# Substitutions in a nanobody against a Lutibacter DUF4369 protein

The target is a DUF4369 domain-containing protein from Lutibacter.

Target sequence: MKTFLNLIIVLFSLSTSCESQEVNQKIHINYKAQTRGFLYKISLNNNVLEIDNNGTLKSKILNSQQFSEIEKLVFNINFDEIKNNISIDDLAVDKAIEGVFEVKINSKTHLLNLNHNNLPVKIEELFSQLERYLE

Starting nanobody, numbered sequentially along the chain: QVQLVEYGGGSVQAGGYLRLSCVASGSIKKLVTMGWYRQAPGKERELVASISRFAGINYADSVKGRFTISRDNAKNTVYLQMNSLKPEDTAVYYCAAREAGKKPVQYWGQGTQVTVSS

In silico complex, binder last:
Amino acid sequence: MKTFLNLIIVLFSLSTSCESQEVNQKIHINYKAQTRGFLYKISLNNNVLEIDNNGTLKSKILNSQQFSEIEKLVFNINFDEIKNNISIDDLAVDKAIEGVFEVKINSKTHLLNLNHNNLPVKIEELFSQLERYLE
Amino acid sequence: QVQLVEYGGGSVQAGGYLRLSCVASGSIKKLVTMGWYRQAPGKERELVASISRFAGINYADSVKGRFTISRDNAKNTVYLQMNSLKPEDTAVYYCAAREAGKKPVQYWGQGTQVTVSS
Repeated sequence: MKTFLNLIIVLFSLSTSCESQEVNQKIHINYKAQTRGFLYKISLNNNVLEIDNNGTLKSKILNSQQFSEIEKLVFNINFDEIKNNISIDDLAVDKAIEGVFEVKINSKTHLLNLNHNNLPVKIEELFSQLERYLE
Repeated sequence: QVQLVEYGGGSVQAGGYLRLSCVASGSIKKLVTMGWYRQAPGKERELVASISRFAGINYADSVKGRFTISRDNAKNTVYLQMNSLKPEDTAVYYCAAREAGKKPVQYWGQGTQVTVSS
């Protein structure tokens, strides 16, 4: 009787573990590049995508396929590598427009200061895909 | 496959102006940056101006204040307005396009000649 009850508890625990592995991740993206006479903003919050291009605002609610595509792009970003590559010289380049990039993955936050006119490759790819959803 | 076709080259006197256009066709949804390069005889090809779909614009120092790049997304066309032209601007001008996530230019037009006489 004890052994049978223990078997049932173990099986129930395994079922619960499998279900928890399917929990979708929460991703929030905020980007803003601004200077005199220029504004470019991206916001992704709870599948609501908004892009503001100098006062022209476009928005869309992403479906699950589109959100999954964005998850893959975000997970391919190596934030430490980007930070090391841009920390010294990119923001000192003449004509740089500083962009502040924030992404939250569940409870973890990544912040980067970027040159809007010379975006890192993986971030350029992400922004390009977000723009294509609004076309 | 992407095809780029340049229009608007020609000959003008110093101080004159020209307007180039580049029409993109084919699998253009991957493109993120379009622009203009130029190559004078015996010189390396150099960036003149570029424009991204995120409204980011770059100019070579030698053309700032004289040239203006713009984009018409509905027509998949990029323009280069060239004002106050100098003999030093004489070159073949190439339209160029780059895909998101890839840094070297992947697509080139055949080029259009710009000649500026003194």

All structures and binding outcomes described here are computed rather than measured.

Design 1. The starting nanobody is the template, and the substitution is F54Y in CDR2. Its Phe54 lies against target Tyr40, Leu119, Glu124, Phe127, Ser128 and Glu131, and makes a backbone hydrogen bond to target His116. Predicted affinity is lower. The variant has no reliable bound model, but the added hydroxyl may be hard to accommodate in this partly hydrophobic pocket.

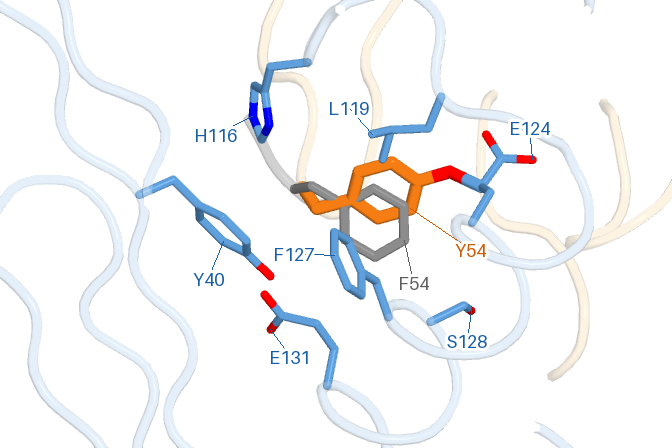
F54Y, with the old side chain in gray, the new one in orange and target residues, including Tyr40, Leu119 and Phe127, in blue. Each close-up shows one of several predicted models, with close polar atoms joined by dashes; the description keeps to bonds found in a majority of the models.

Design 2. K30Q in CDR1 is combined with F54Y. Nanobody Lys30 only grazes target Arg132, while Phe54 occupies the pocket just described. The modelled interaction gets weaker, and the binding position becomes uncertain. Removing a positive charge near an arginine does not rescue the tyrosine variant, although the effect of K30Q alone is unknown.

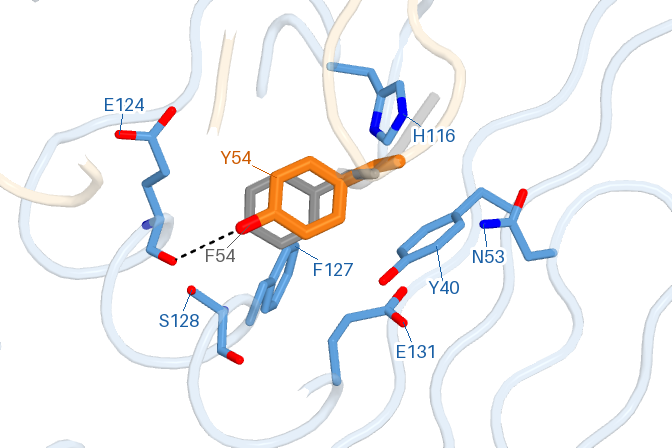
F54Y among target Tyr40, Asn53, His116 and Phe127.

Design 3. G101V places a branched side chain in CDR3, where the backbone of Gly101 hydrogen-bonds to Glu124 on a target helix. This is expected to reduce affinity greatly. No dependable complex emerges. Valine may crowd the helix or disfavor a loop shape that glycine readily adopts.

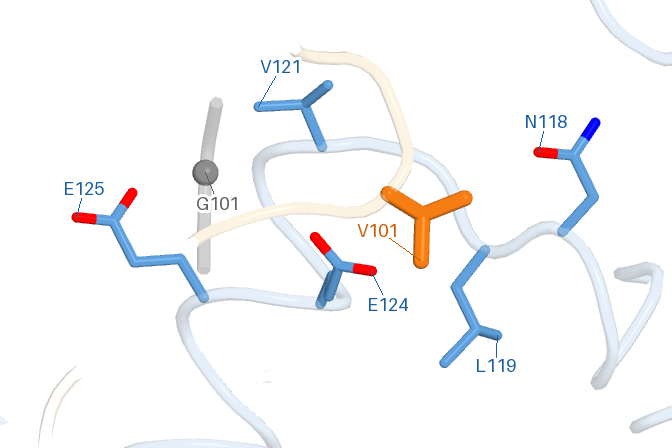
G101V laid onto the template's pose, near target Val121, Glu124 and Glu125.

Design 4. A100R changes the neighboring CDR3 residue, an alanine in slight contact with target Glu124, Glu125 and Ser128. Predicted affinity falls, and the new contacts cannot be assigned with confidence. Although arginine could pair with the glutamates, its bulk or the nearby target Arg132 may outweigh that attraction.

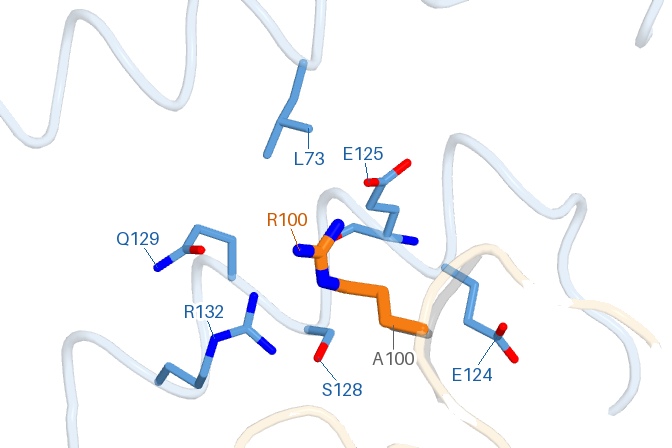
A100R laid onto the template's pose, near target Glu124, Glu125, Ser128 and Arg132.

Design 5. V32N replaces a CDR1 valine that rests against target Glu124. Predicted affinity is about the same, so the template keeps valine. Asn32 preserves the contact and adds a hydrogen bond to Glu124. The new bond may only repay the cost of taking the polar groups out of water.

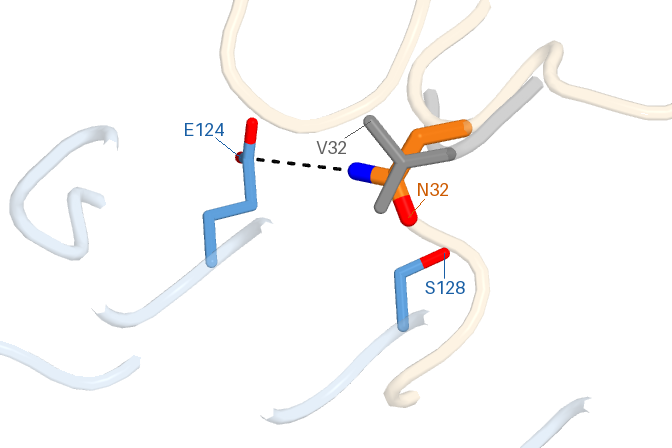
V32N beside target Glu124 and Ser128.

Design 6. F54W enlarges the CDR2 ring that sits among target Tyr40, Leu119 and Phe127. The substitution is expected to reduce affinity. The nanobody cannot be placed reliably, but a plausible reason is that the pocket has too little room for the fused rings of tryptophan.

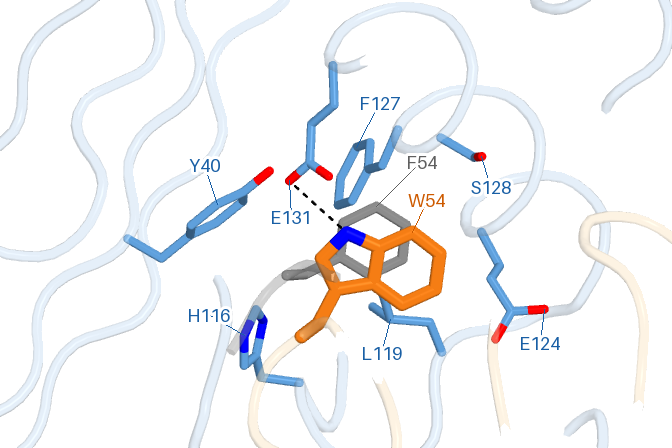
F54W with target Tyr40, Leu119, Phe127 and Glu131.

Design 7. F54H puts a smaller, more polar ring in place of the same phenylalanine, between target Tyr40 and the helix bearing Phe127. The modelled interaction weakens, with no well-defined binding position. Taken with tyrosine and tryptophan, histidine suggests that an aromatic ring is not enough: both its size and its nonpolar character seem to matter.

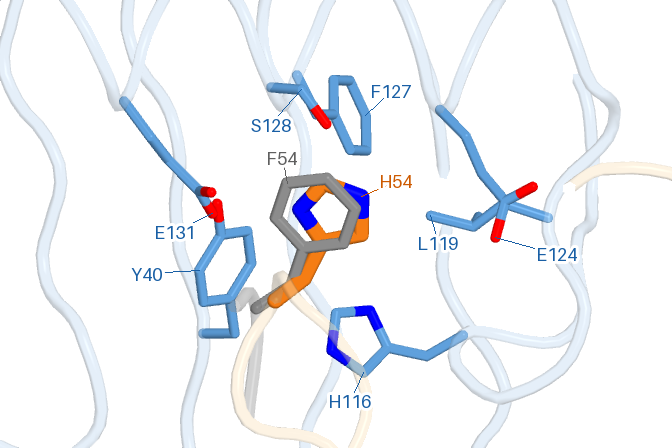
F54H with target Tyr40, His116, Leu119 and Phe127.

Design 8. G56A adds a methyl group to a CDR2 glycine that lightly brushes target His116 and Asn117. Predicted affinity is essentially unchanged, and glycine stays. Ala56 makes the same marginal contacts, so the methyl appears to fit without contributing useful packing.

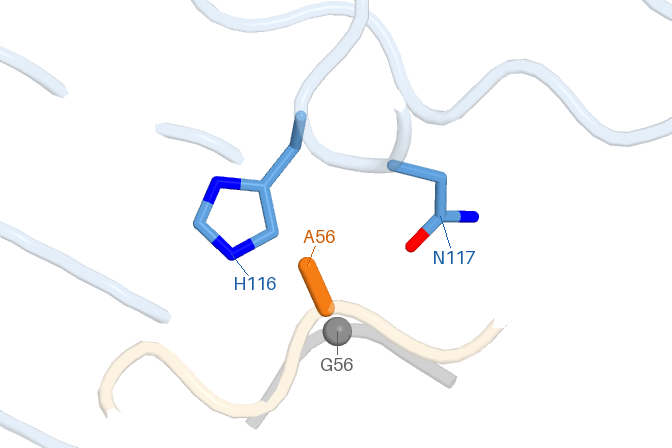
G56A next to target His116 and Asn117.

Design 9. N58T alters a CDR2 asparagine that hydrogen-bonds to the backbone of target Asn117. The modelled interaction is about as strong as before, and the template is unchanged. Thr58 loses the bond and scarcely reaches Asn117, which suggests that this bond contributes little net stability.

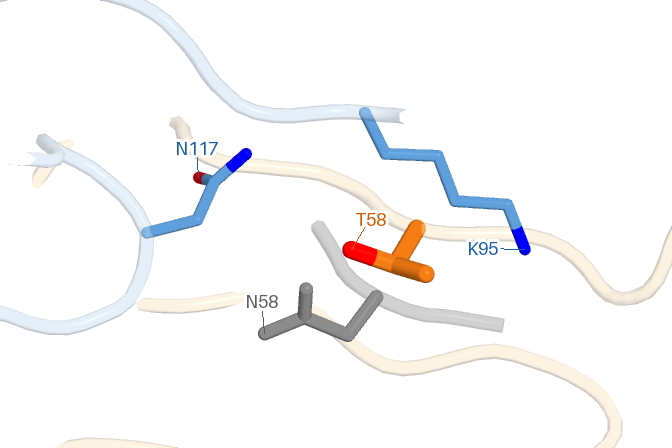
N58T near target Lys95 and Asn117.

Design 10. I57Y in CDR2 is paired with K102T in CDR3. Ile57 makes a backbone hydrogen bond to target Asn117, and Lys102 just reaches target Val121. Predicted affinity is higher, and this design becomes the template. Tyr57 keeps the backbone bond and lies against target Phe38 and Ile97, while Thr102 grazes target Glu124. Elsewhere, nanobody Thr33 and Tyr37 now touch target Leu91, and Tyr37 hydrogen-bonds to the backbone of target Asp90. An aromatic ring covering hydrophobic surface is a plausible source of the gain, but the effects of the two substitutions cannot be separated.

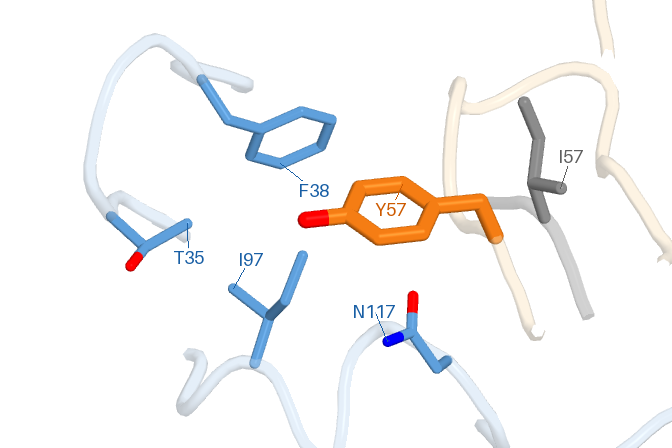
I57Y with target Thr35, Phe38, Ile97 and Asn117.

Design 11. A55G removes the CDR2 methyl group that rests on target Phe38. The modelled interaction gets stronger, and Gly55 joins the template. Glycine only skims target Phe38 and His116, and the contacts of nanobody Thr33 and Tyr37 with target Asp90 and Leu91 disappear. The contacts therefore do not explain the gain. Glycine may let the loop turn more easily beside Phe54.

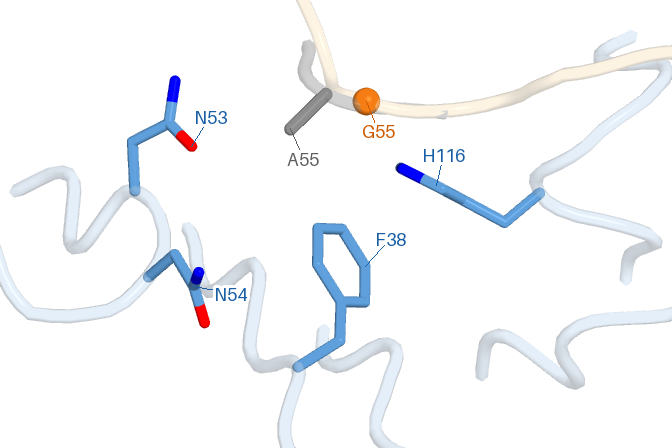
A55G near target Phe38, Asn53, Asn54 and His116.

Design 12. G55F introduces a large ring where Gly55 has only faint contact with target Phe38 and His116. Predicted affinity is lower than the template's. Phe55 packs against target Phe38 and Asn53, the nanobody shifts, and its Tyr57 regains a contact with target Ile97 that had lapsed in the template. The extra packing may come at the price of a poorer overall fit.

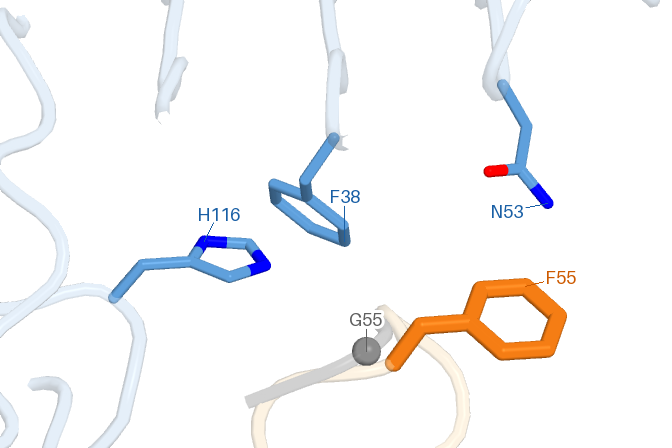
G55F beside target Phe38, Asn53 and His116.

Design 13. F54Y and Y57A are made together in CDR2. In the template, Phe54 fills the pocket by target Tyr40 and Phe127, and Tyr57 makes its backbone hydrogen bond to target Asn117. The modelled interaction gets much weaker, leaving no trustworthy bound structure. F54Y is already unfavorable alone in design 1. Losing the ring at position 57 may add to the penalty, though Y57A is not tested separately.

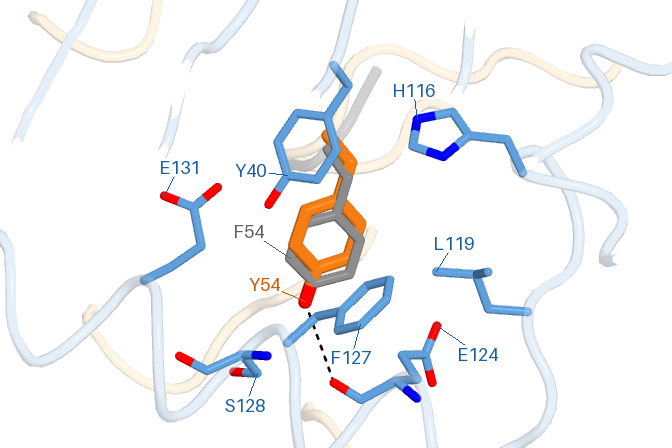
F54Y surrounded by target Tyr40, Leu119, Glu124 and Phe127.

Design 14. F54N puts a small amide in place of the ring that spans target Tyr40, Leu119 and the helix from Glu124 to Glu131. This is expected to reduce affinity. Asn54 touches target Tyr40 and His116 and keeps the backbone bond to His116, but loses the packing against Leu119 and the helix. Nanobody Tyr57 picks up target Ile97. The pocket again seems to need a nonpolar group of phenylalanine's size.

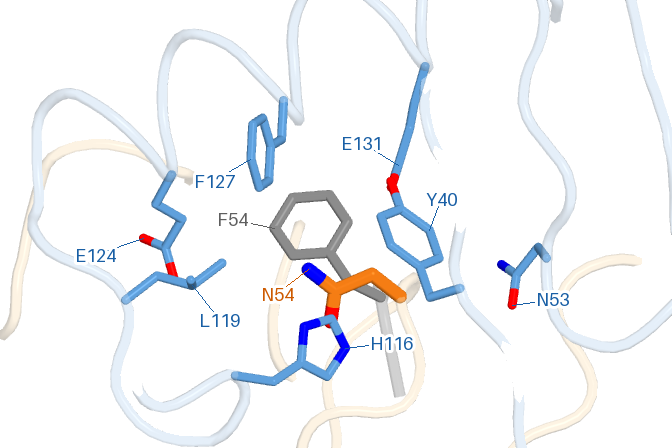
F54N with target Tyr40, His116, Leu119 and Phe127.

Design 15. Y57T in CDR2 accompanies A100P in CDR3. Tyr57 bonds through its backbone to target Asn117, and Ala100 lies at the edge of target Glu124, Glu125 and Ser128. Predicted affinity is far lower. The nanobody takes a different position, with Pro100 against target Val121 and Thr57 just brushing target Ile97, its backbone bond gone. Proline may restrict CDR3, or threonine may support CDR2 less well; neither can be singled out.

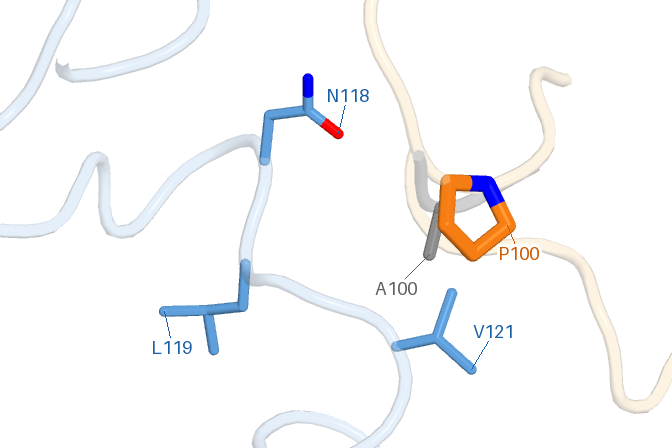
A100P near target Asn118, Leu119 and Val121, with the template laid onto the variant's pose.

Design 16. G101Y replaces the CDR3 glycine, which in this template only grazes target Val121, Glu124 and Glu125. The modelled interaction weakens sharply. Tyr101 contacts target Asn117, Asn118, Leu119 and Glu124, hydrogen-bonds to the backbone of target His116, and bonds to Glu124 through its own backbone. However, the nanobody shifts: its Arg98 loses a salt bridge to target Glu124, its Lys103 leaves target Val121, and its Arg53 approaches the like charge of target Arg132. As with valine, a bulky side chain here seems incompatible with the template's fit.

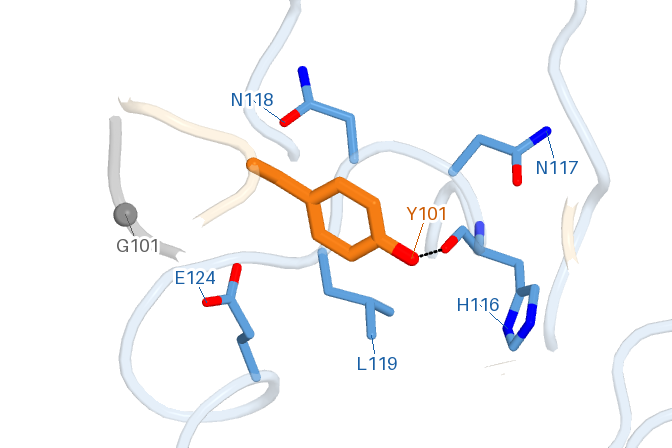
G101Y near target His116, Asn117, Asn118, Leu119 and Glu124, with the template laid onto the variant's pose.

Design 17. G55I puts a branched hydrophobic residue at the CDR2 glycine that skims target Phe38 and His116. A large drop in predicted affinity follows, and no reliable complex is obtained. Alanine, phenylalanine and isoleucine all fare less well than glycine here, which points to limited room or a backbone conformation that side chains disfavor.

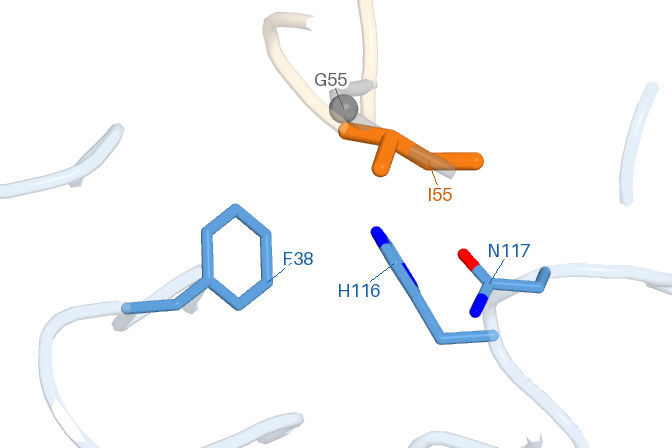
G55I beside target Phe38, His116 and Asn117.

Design 18. R53Q removes the charge from a CDR2 arginine that forms salt bridges with target Glu131 and Glu135. The substitution is expected to enhance affinity and is carried forward. Gln53 rests against target Glu131, hydrogen-bonds to target Ser128, and makes a backbone hydrogen bond to the target's own Asn53. A shorter, neutral side chain may suit this surface of mixed charge, where exposed salt bridges can be worth little and target Arg132 is nearby.

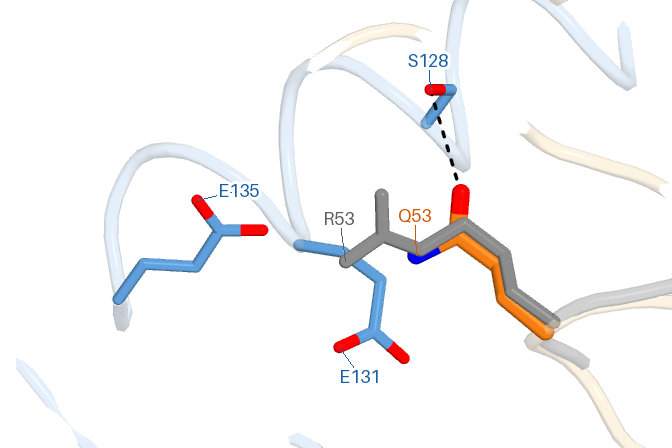
R53Q with target Ser128, Glu131 and Glu135.

The best design overall is design 18, which carries R53Q, A55G, I57Y and K102T. Its predicted affinity is far higher than that of the starting nanobody, and its interface is modelled with confidence.

Final sequence: QVQLVEYGGGSVQAGGYLRLSCVASGSIKKLVTMGWYRQAPGKERELVASISQFGGYNYADSVKGRFTISRDNAKNTVYLQMNSLKPEDTAVYYCAAREAGTKPVQYWGQGTQVTVSS

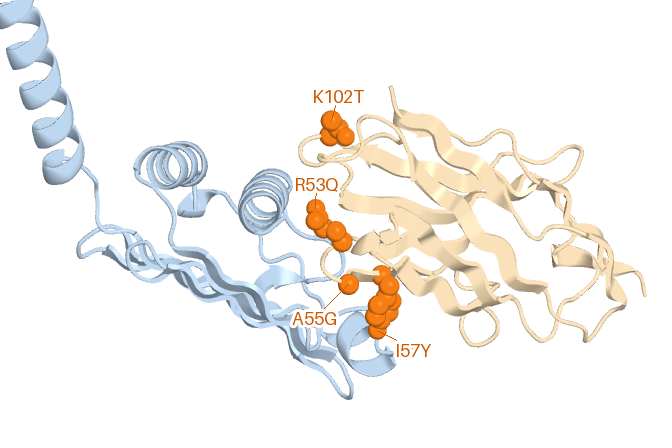
The whole final complex, with the target in pale blue, the nanobody in pale orange and the side chains that differ from the start as orange spheres.

The predictions favor an interface built around CDR2. Nanobody Phe54 fills the pocket formed by target Tyr40, Leu119 and the helix around Phe127, while backbone hydrogen bonds from positions 54 and 57 hold the loop against target His116 and Asn117. Neutral, polar glutamine is preferred to arginine at position 53, and glycine is preferred at 55. Tyrosine at 57 covers target Ile97, although its predicted benefit is seen only together with Thr102.

Around this core, nanobody Arg98 and framework Asp61 form salt bridges with target Glu124 and Lys95, respectively, and nanobody Lys103 lies against target Val121; none of these positions is varied. Nanobody positions 32, 56 and 58 tolerate the small changes tried. The predictions argue against larger or more polar replacements for Phe54, side chains at position 55, bulky residues at 101 and arginine at 100. They favor keeping the loops small where they approach the target, even when a larger residue would make more contacts of its own.